Q: The target is a DUF3168 domain-containing protein: MKYPDQEIHDEIYKIVSQLGYRVFTFLPKEGTKYPFIVIGDTHLLPTATKSFLIGEVALNIHVWSDMTSRKKVSDIIHSLLHSFSKIRRIDERQWSMKLGSDSQIIKDNSTDEQLYHGIISVNFKFIG

The starting minibinder is: GNRNSAGYFSDRFIAWIRRKIAILEEYLAKFQAEGDTKKAERARESLEDYTQQLEKALRKNAQ

Backbone model:
């Protein structure tokens, strides 16, 4: 059985892939076709137990797209949040996305091409 | 500090933001020296936004 942080990370990766998006666990090479999604590192927050039976996992998810479609980035963010909100059980653990997820879209002008950079901040609770 | 805040920013992401800020500072200085006010303003806009993101991330991680 996977530790909670790896379990939810793998499930999120699977969901993003099944929705048809290009997804990476690290920032891809220059020239990668837009849009693409990067899943950030997880942060395991166990609730004061040695067994890790109850706790939270926090992470960020990043969306990059070219300047042709801010709406596309917004739509991807909402699609991801909708799908994540449906996570209930993975293997023997119960999971739920916490209320109060945070998202924003930033213009990234650090290259010759202007980009939209979406940032999603989420926490998931687990029991099991 | 309250660990119920949405999201968490890994050390890897903090380093990435810091590198992004450094690149934007170089671009701003370059375009100002060249007199390219449009590109300088674009660099400044992103620099401000990523600086705010860095501050937010450091604050959340310290909770």
């Amino acid at each position: 059985m996977k530790y909670p942080d790896q379990e939810i990370h793998d499930e999120i990766y699977k969901i993003v892939s099944q929705l048809g998006y290009r997804v990476f666990t690290f920032l891809p090479k220059e020239g990668t076709k837009y849009p693409f999604i990067v899943i950030g590192d997880t942060h395991l927050l166990p609730t004061a137990t040695k067994s890790f039976l109850i706790g939270e996992v926090a992470l960020n998810i990043h969306v990059w797209s070219d300047m042709t479609s801010r709406k596309k980035v917004s739509d991807i963010i909402h699609s991801l949040l909708h799908s994540f909100s449906k996570i209930r059980r993975i293997d023997e653990r119960q999971w739920s996305m916490k209320l109060g997820s945070d998202s924003q879209i930033i213009k990234d002008n650090s290259t010759d091409e202007q980009l939209y950079h979406g940032i999603i901040s989420v926490n998931f609770k687990f029991i099991g | 500090g309250n660990r119920n805040s949405a999201g968490y920013f890994s050390d890897r992401f903090i380093a990435w933001i810091r590198r992004k800020i450094a690149i934007l500072e170089e671009y701003l200085a370059k375009f100002q020296a060249e007199g390219d006010t449009k590109k300088a303003e674009r660099a400044r806009e992103s620099l401000e936004d990523y600086t705010q993101q860095l501050e937010k991330a450091l604050r959340k991680n310290a909770q």

A: Every structure and binding outcome discussed here is computed rather than measured.

Q: What does the replacement Y50→L do in the binder's second helix?

A: It ranks lower than the starting design, which is the template, the best design so far. Y50 lies against the target's I106, D108 and H117 and hydrogen-bonds to the latter two. The leucine candidate cannot be placed reliably, but its side chain could not make those bonds, a likely reason for the drop.

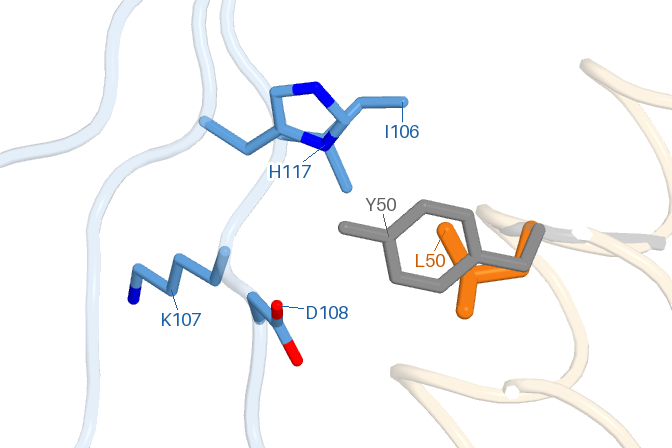
Y50→L overlaid on the template's pose, with the old side chain gray, the new one orange, and target residues I106, K107, D108 and H117 blue. Only one of the repeated predictions is pictured each time, with dashes for its possible hydrogen bonds; the text counts only contacts that most of the models share.

Q: And a polar side chain there, Y50→D?

A: This also comes out behind in the prediction, with no dependable pose. Aspartate is probably too short to reproduce the tyrosine's contacts, and it would bring a negative charge near the target's D108.

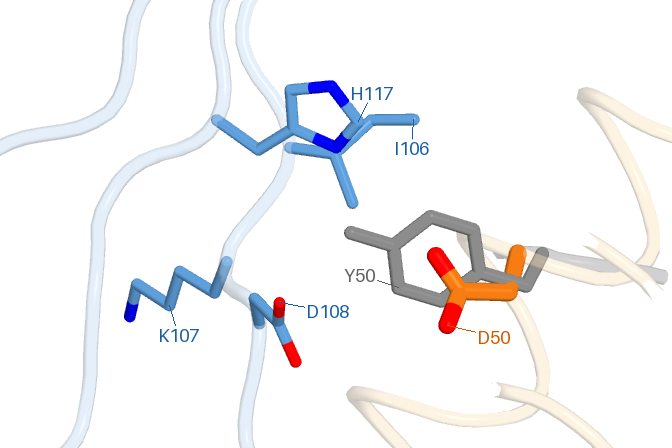
Y50→D overlaid on the template's pose, beside target I106, K107, D108 and H117.

Q: What about S5→H/F13→L?

A: The pair gives a poorer predicted binder. In the template, loop residue S5 only grazes the target's N123, while F13 in the first helix rests on the target's H62. Losing that ring contact may matter, but the candidate's placement is uncertain and neither replacement can be blamed alone.

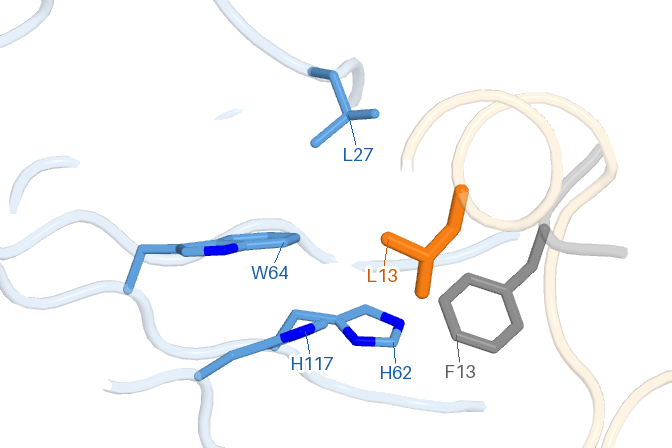
F13→L with target L27, H62, W64 and H117.

Q: How does Y50→A fare?

A: It ranks far lower. No trustworthy pose emerges, but a methyl group can supply neither tyrosine's broad packing surface nor its hydrogen bonds. Since leucine costs less, bulk seems to count here alongside polar contacts.

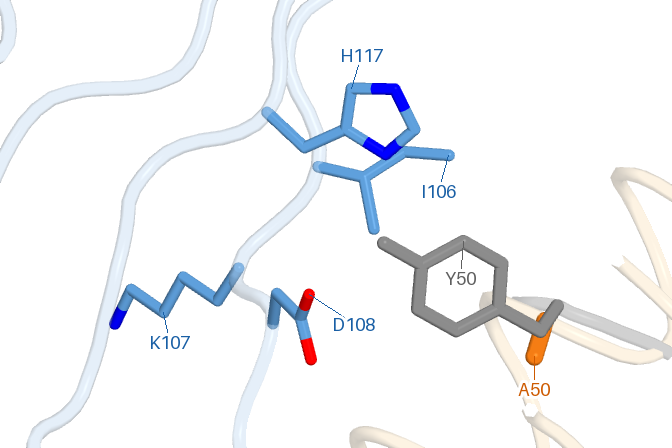
Y50→A overlaid on the template's pose, near target I106, K107, D108 and H117.

Q: What happens with W16→M/Y27→R, both in the first helix?

A: This candidate comes out far ahead in the prediction and becomes the template. W16 touches the target's L27, W64 and H117, whereas methionine keeps only W64. Binder Y27 hydrogen-bonds to the backbone of target S110. Arginine bonds instead to the backbones of N109 and T111, still lies against S110 and T111, and adds a salt bridge to D112.

Elsewhere, binder E45 gains a salt bridge to target K107, while binder K20, R42 and S46 lose some contact with the target's N109–S110 stretch. A long, positive side chain plausibly suits that acidic loop, though the credit cannot be divided between the replacements.

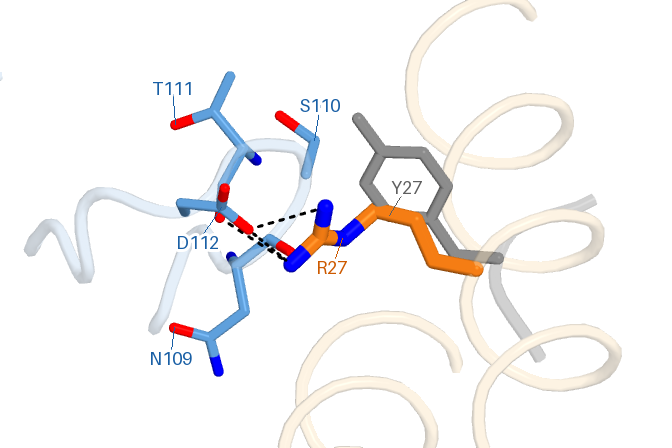
Y27→R with target N109, S110, T111 and D112.

Q: What does M16→F do to this template?

A: The predicted effect is strongly negative. M16 rests on the target's W64, and with phenylalanine the binder has no reliable placement. A rigid ring may fit this version of the interface less easily than flexible methionine, but that is only an inference.

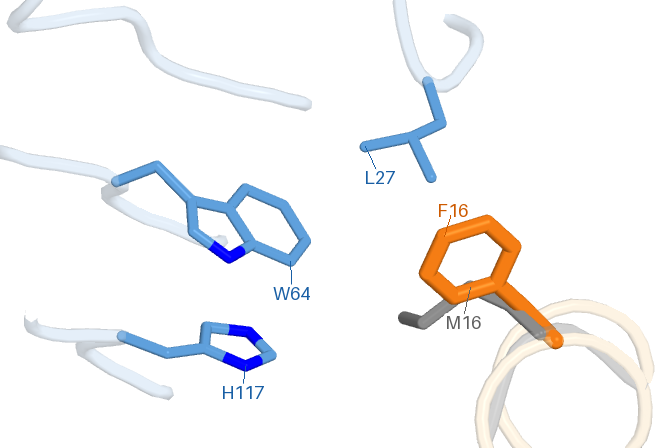
M16→F overlaid on the template's pose, with target L27, W64 and H117.

Q: And Q53→L, in the second helix?

A: It is expected to be a stronger binder, and L53 is carried forward. Glutamine hydrogen-bonds to the target's Q104 and touches I119; leucine gives up the bond and stays against I119. Binder D49 also loses its bond to the backbone of target K107. A better match to this nonpolar strand surface probably outweighs both losses.

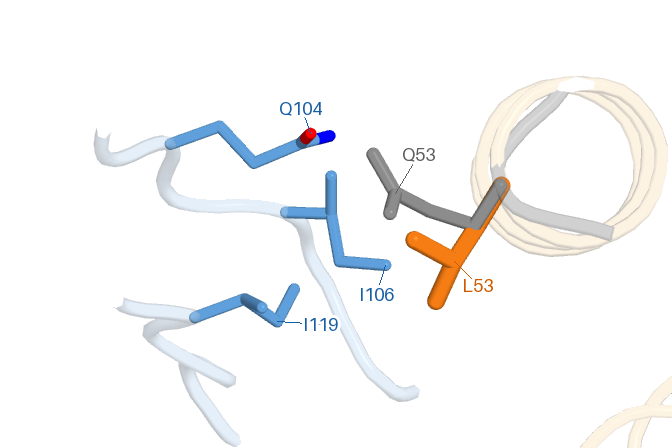
Q53→L with target Q104, I106 and I119.

Q: What comes of S46→D, on the same helix?

A: It falls far behind in the prediction. Serine hydrogen-bonds to the target backbone at K107 and N109. Aspartate touches both residues and bonds to N109, but loses the K107 bond. Binder L24 and R42 also lose contacts with target N109, and R42 no longer leans on Q114, suggesting that the larger, charged group unsettles a close fit.

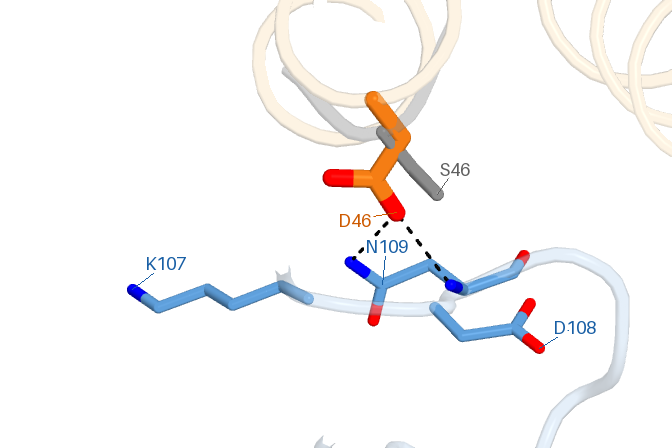
S46→D with target K107, D108 and N109.

Q: How about S5→L?

A: The ranking is essentially unchanged, so the template keeps serine. Either side chain only brushes the target's N123, consistent with a peripheral position. Binder D49 regains its bond to the target's K107 backbone, while binder A6 loses contact with target S121.

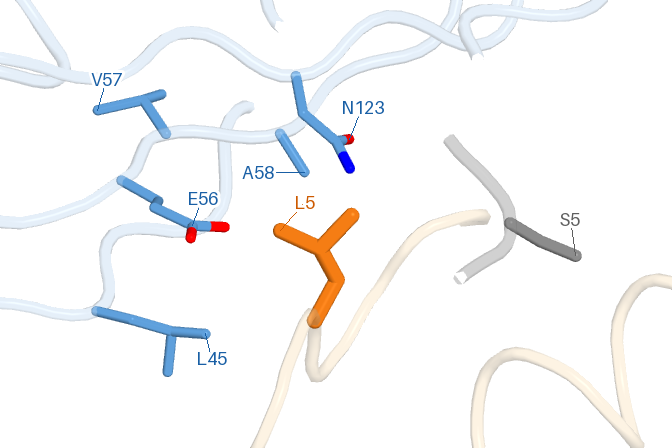
S5→L with the template overlaid on the candidate's pose, showing target L45, E56, V57, A58 and N123.

Q: What does F13→E do?

A: It gives a better predicted binder, which becomes the template. Phenylalanine sits against the target's V38, G40 and H62, whereas glutamate hydrogen-bonds to N60 and H62. These polar strand residues appear to reward a hydrogen-bond acceptor, something the earlier leucine could not offer. Binder D49 also recovers its bond to the backbone of target K107, and binder K56 loses one to target Q104.

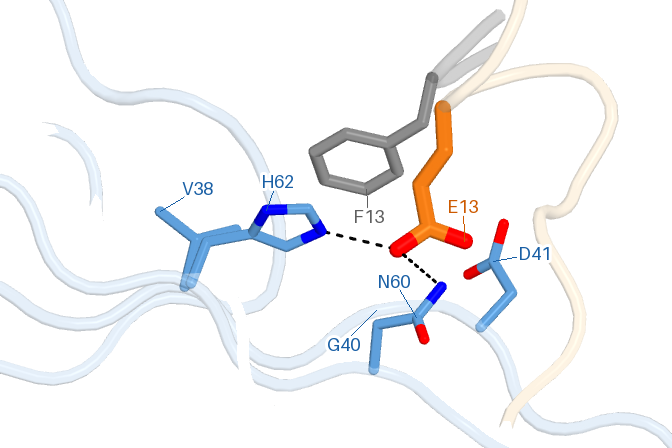
F13→E with target V38, G40, D41, N60 and H62.

Q: And I23→H, in the first helix?

A: It ranks level with the template and is not kept. Isoleucine rests on the target's S110, which histidine scarcely reaches. Binder K20 now lies against S110, perhaps making up the difference.

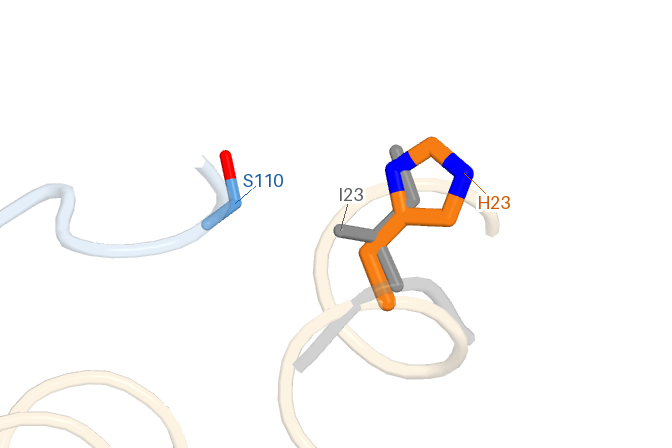
I23→H with target S110.

Q: What about M16→F on the present template?

A: The predicted effect is neutral, and methionine stays. Phenylalanine reaches the target's L27 and H117 as well as W64, and binder K20 gains contact with target S110, without net benefit. The template in which this replacement does so badly lacks E13 and L53, so the surroundings seem to matter. Position 13 is one helical turn away, and removing its ring may leave room, but the contacts do not establish that.

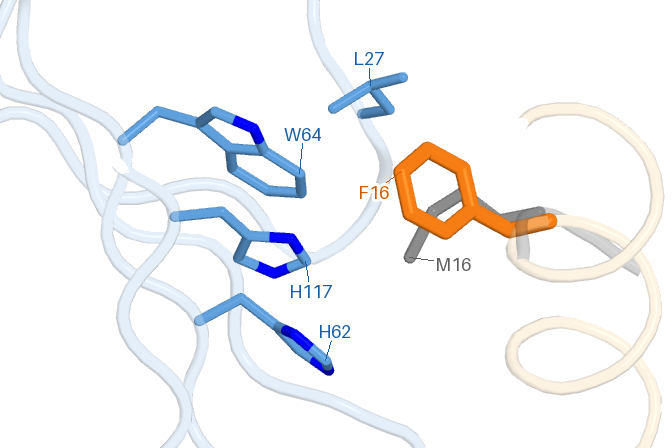
M16→F with target L27, H62, W64 and H117.

Q: How does S10→K/R27→K compare?

A: It comes out about even in the prediction, leaving the template as it is. In the binder's loop, K10 loses serine's hydrogen bond to target D41 but touches D41 and H43. K27 keeps the bonds to the target's N109 and T111 backbones, without arginine's packing or D112 salt bridge, and binder K20 picks up contact with target S110. That bridge may be dispensable, unless the changes offset each other.

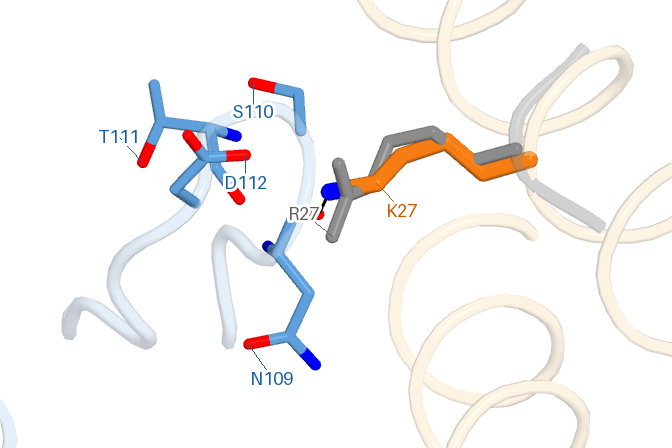
R27→K with target N109, S110, T111 and D112.

Q: What is the effect of R12→N?

A: Predicted binding is much the same, and arginine is retained. From the first helix, R12 forms a salt bridge with the target's D41 and a hydrogen bond to the T25 backbone. Asparagine just hydrogen-bonds to D41, so a neutral polar partner seems sufficient.

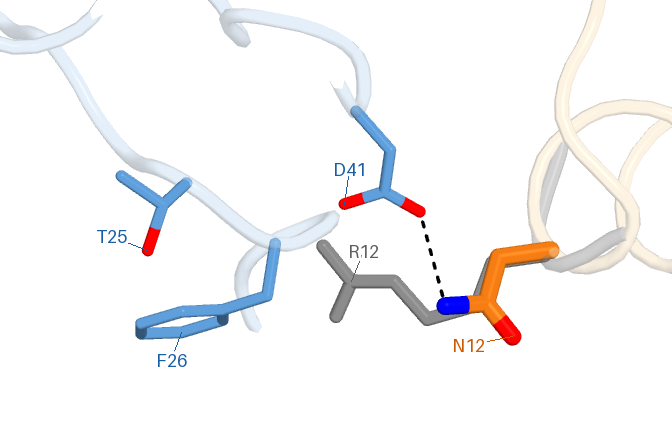
R12→N with target T25, F26 and D41.

Q: And Y50→K?

A: This is expected to be a weaker binder, so tyrosine stays. Lysine lies along the target's I106 and D108, forms a salt bridge with D108 and hydrogen-bonds to H117. However, packing against H117 disappears, as does binder D49's bond to the target's K107 backbone. Complementary charge apparently cannot substitute for the ring.

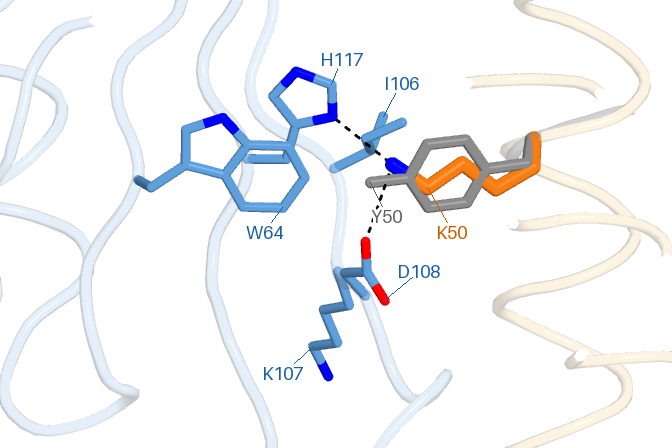
Y50→K with target W64, I106, K107, D108 and H117.

Q: What happens with A6→L/K20→E?

A: The candidate ranks lower and is set aside. In the binder's loop, leucine extends alanine's contacts with target S121 and V122 to K98, G100, S101 and N123. In the first helix, glutamate loses lysine's salt bridge to target D108 and hydrogen bond to S110, and puts a negative charge beside D108.

Binder R27 takes over those partners and M16 reaches target H117, but binder E13, I23 and L24 lose contacts. Charge repulsion is a plausible cause, although neither replacement is seen alone.

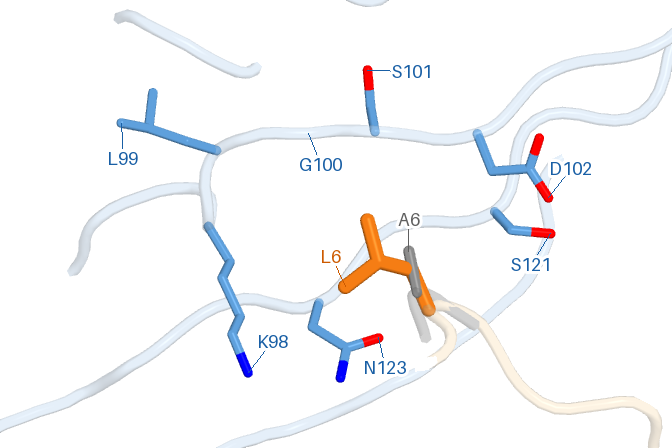
A6→L with target K98, G100, S101, S121 and N123 among its neighbors.

Q: Which design ranks highest overall?

A: The template carrying F13→E/W16→M/Y27→R/Q53→L, which has a confidently modelled interface and is a far better predicted binder than the start: GNRNSAGYFSDREIAMIRRKIAILEERLAKFQAEGDTKKAERARESLEDYTQLLEKALRKNAQ

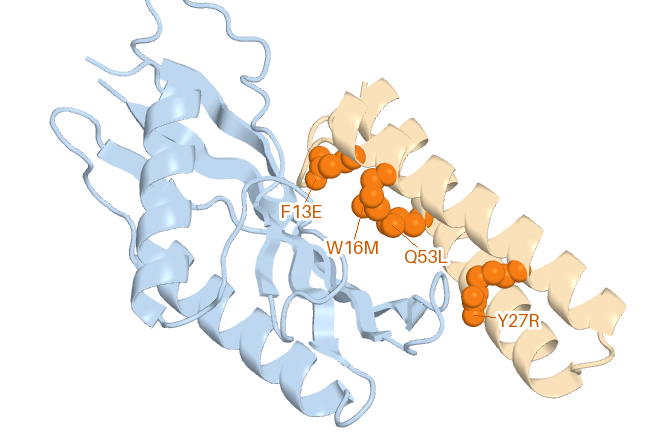
The whole complex, with the target pale blue, the binder pale orange, and side chains that differ from the start as orange spheres.

Q: What does this target want from a binder?

A: On the binder's second helix, the predictions favor tyrosine at 50 for packing and hydrogen bonds around target I106, D108 and H117. They also favor a small serine at 46 against the target backbone, and a nonpolar leucine at 53 against target I106 and I119.

On the first helix, they favor an acceptor such as glutamate at 13 for target N60 and H62. Methionine at 16, on target W64, does well together with a long, positive residue at 27 that bonds to the target's N109–T111 loop. Lysine at 20 complements target D108. Binder positions 5, 10, 12 and 23 appear more tolerant.

The predictions argue against replacing Y50, against aspartate at 46 and probably against a negative charge at 20. Phenylalanine at 16 offers no predicted gain and, depending on the rest of the binder, can cost a great deal.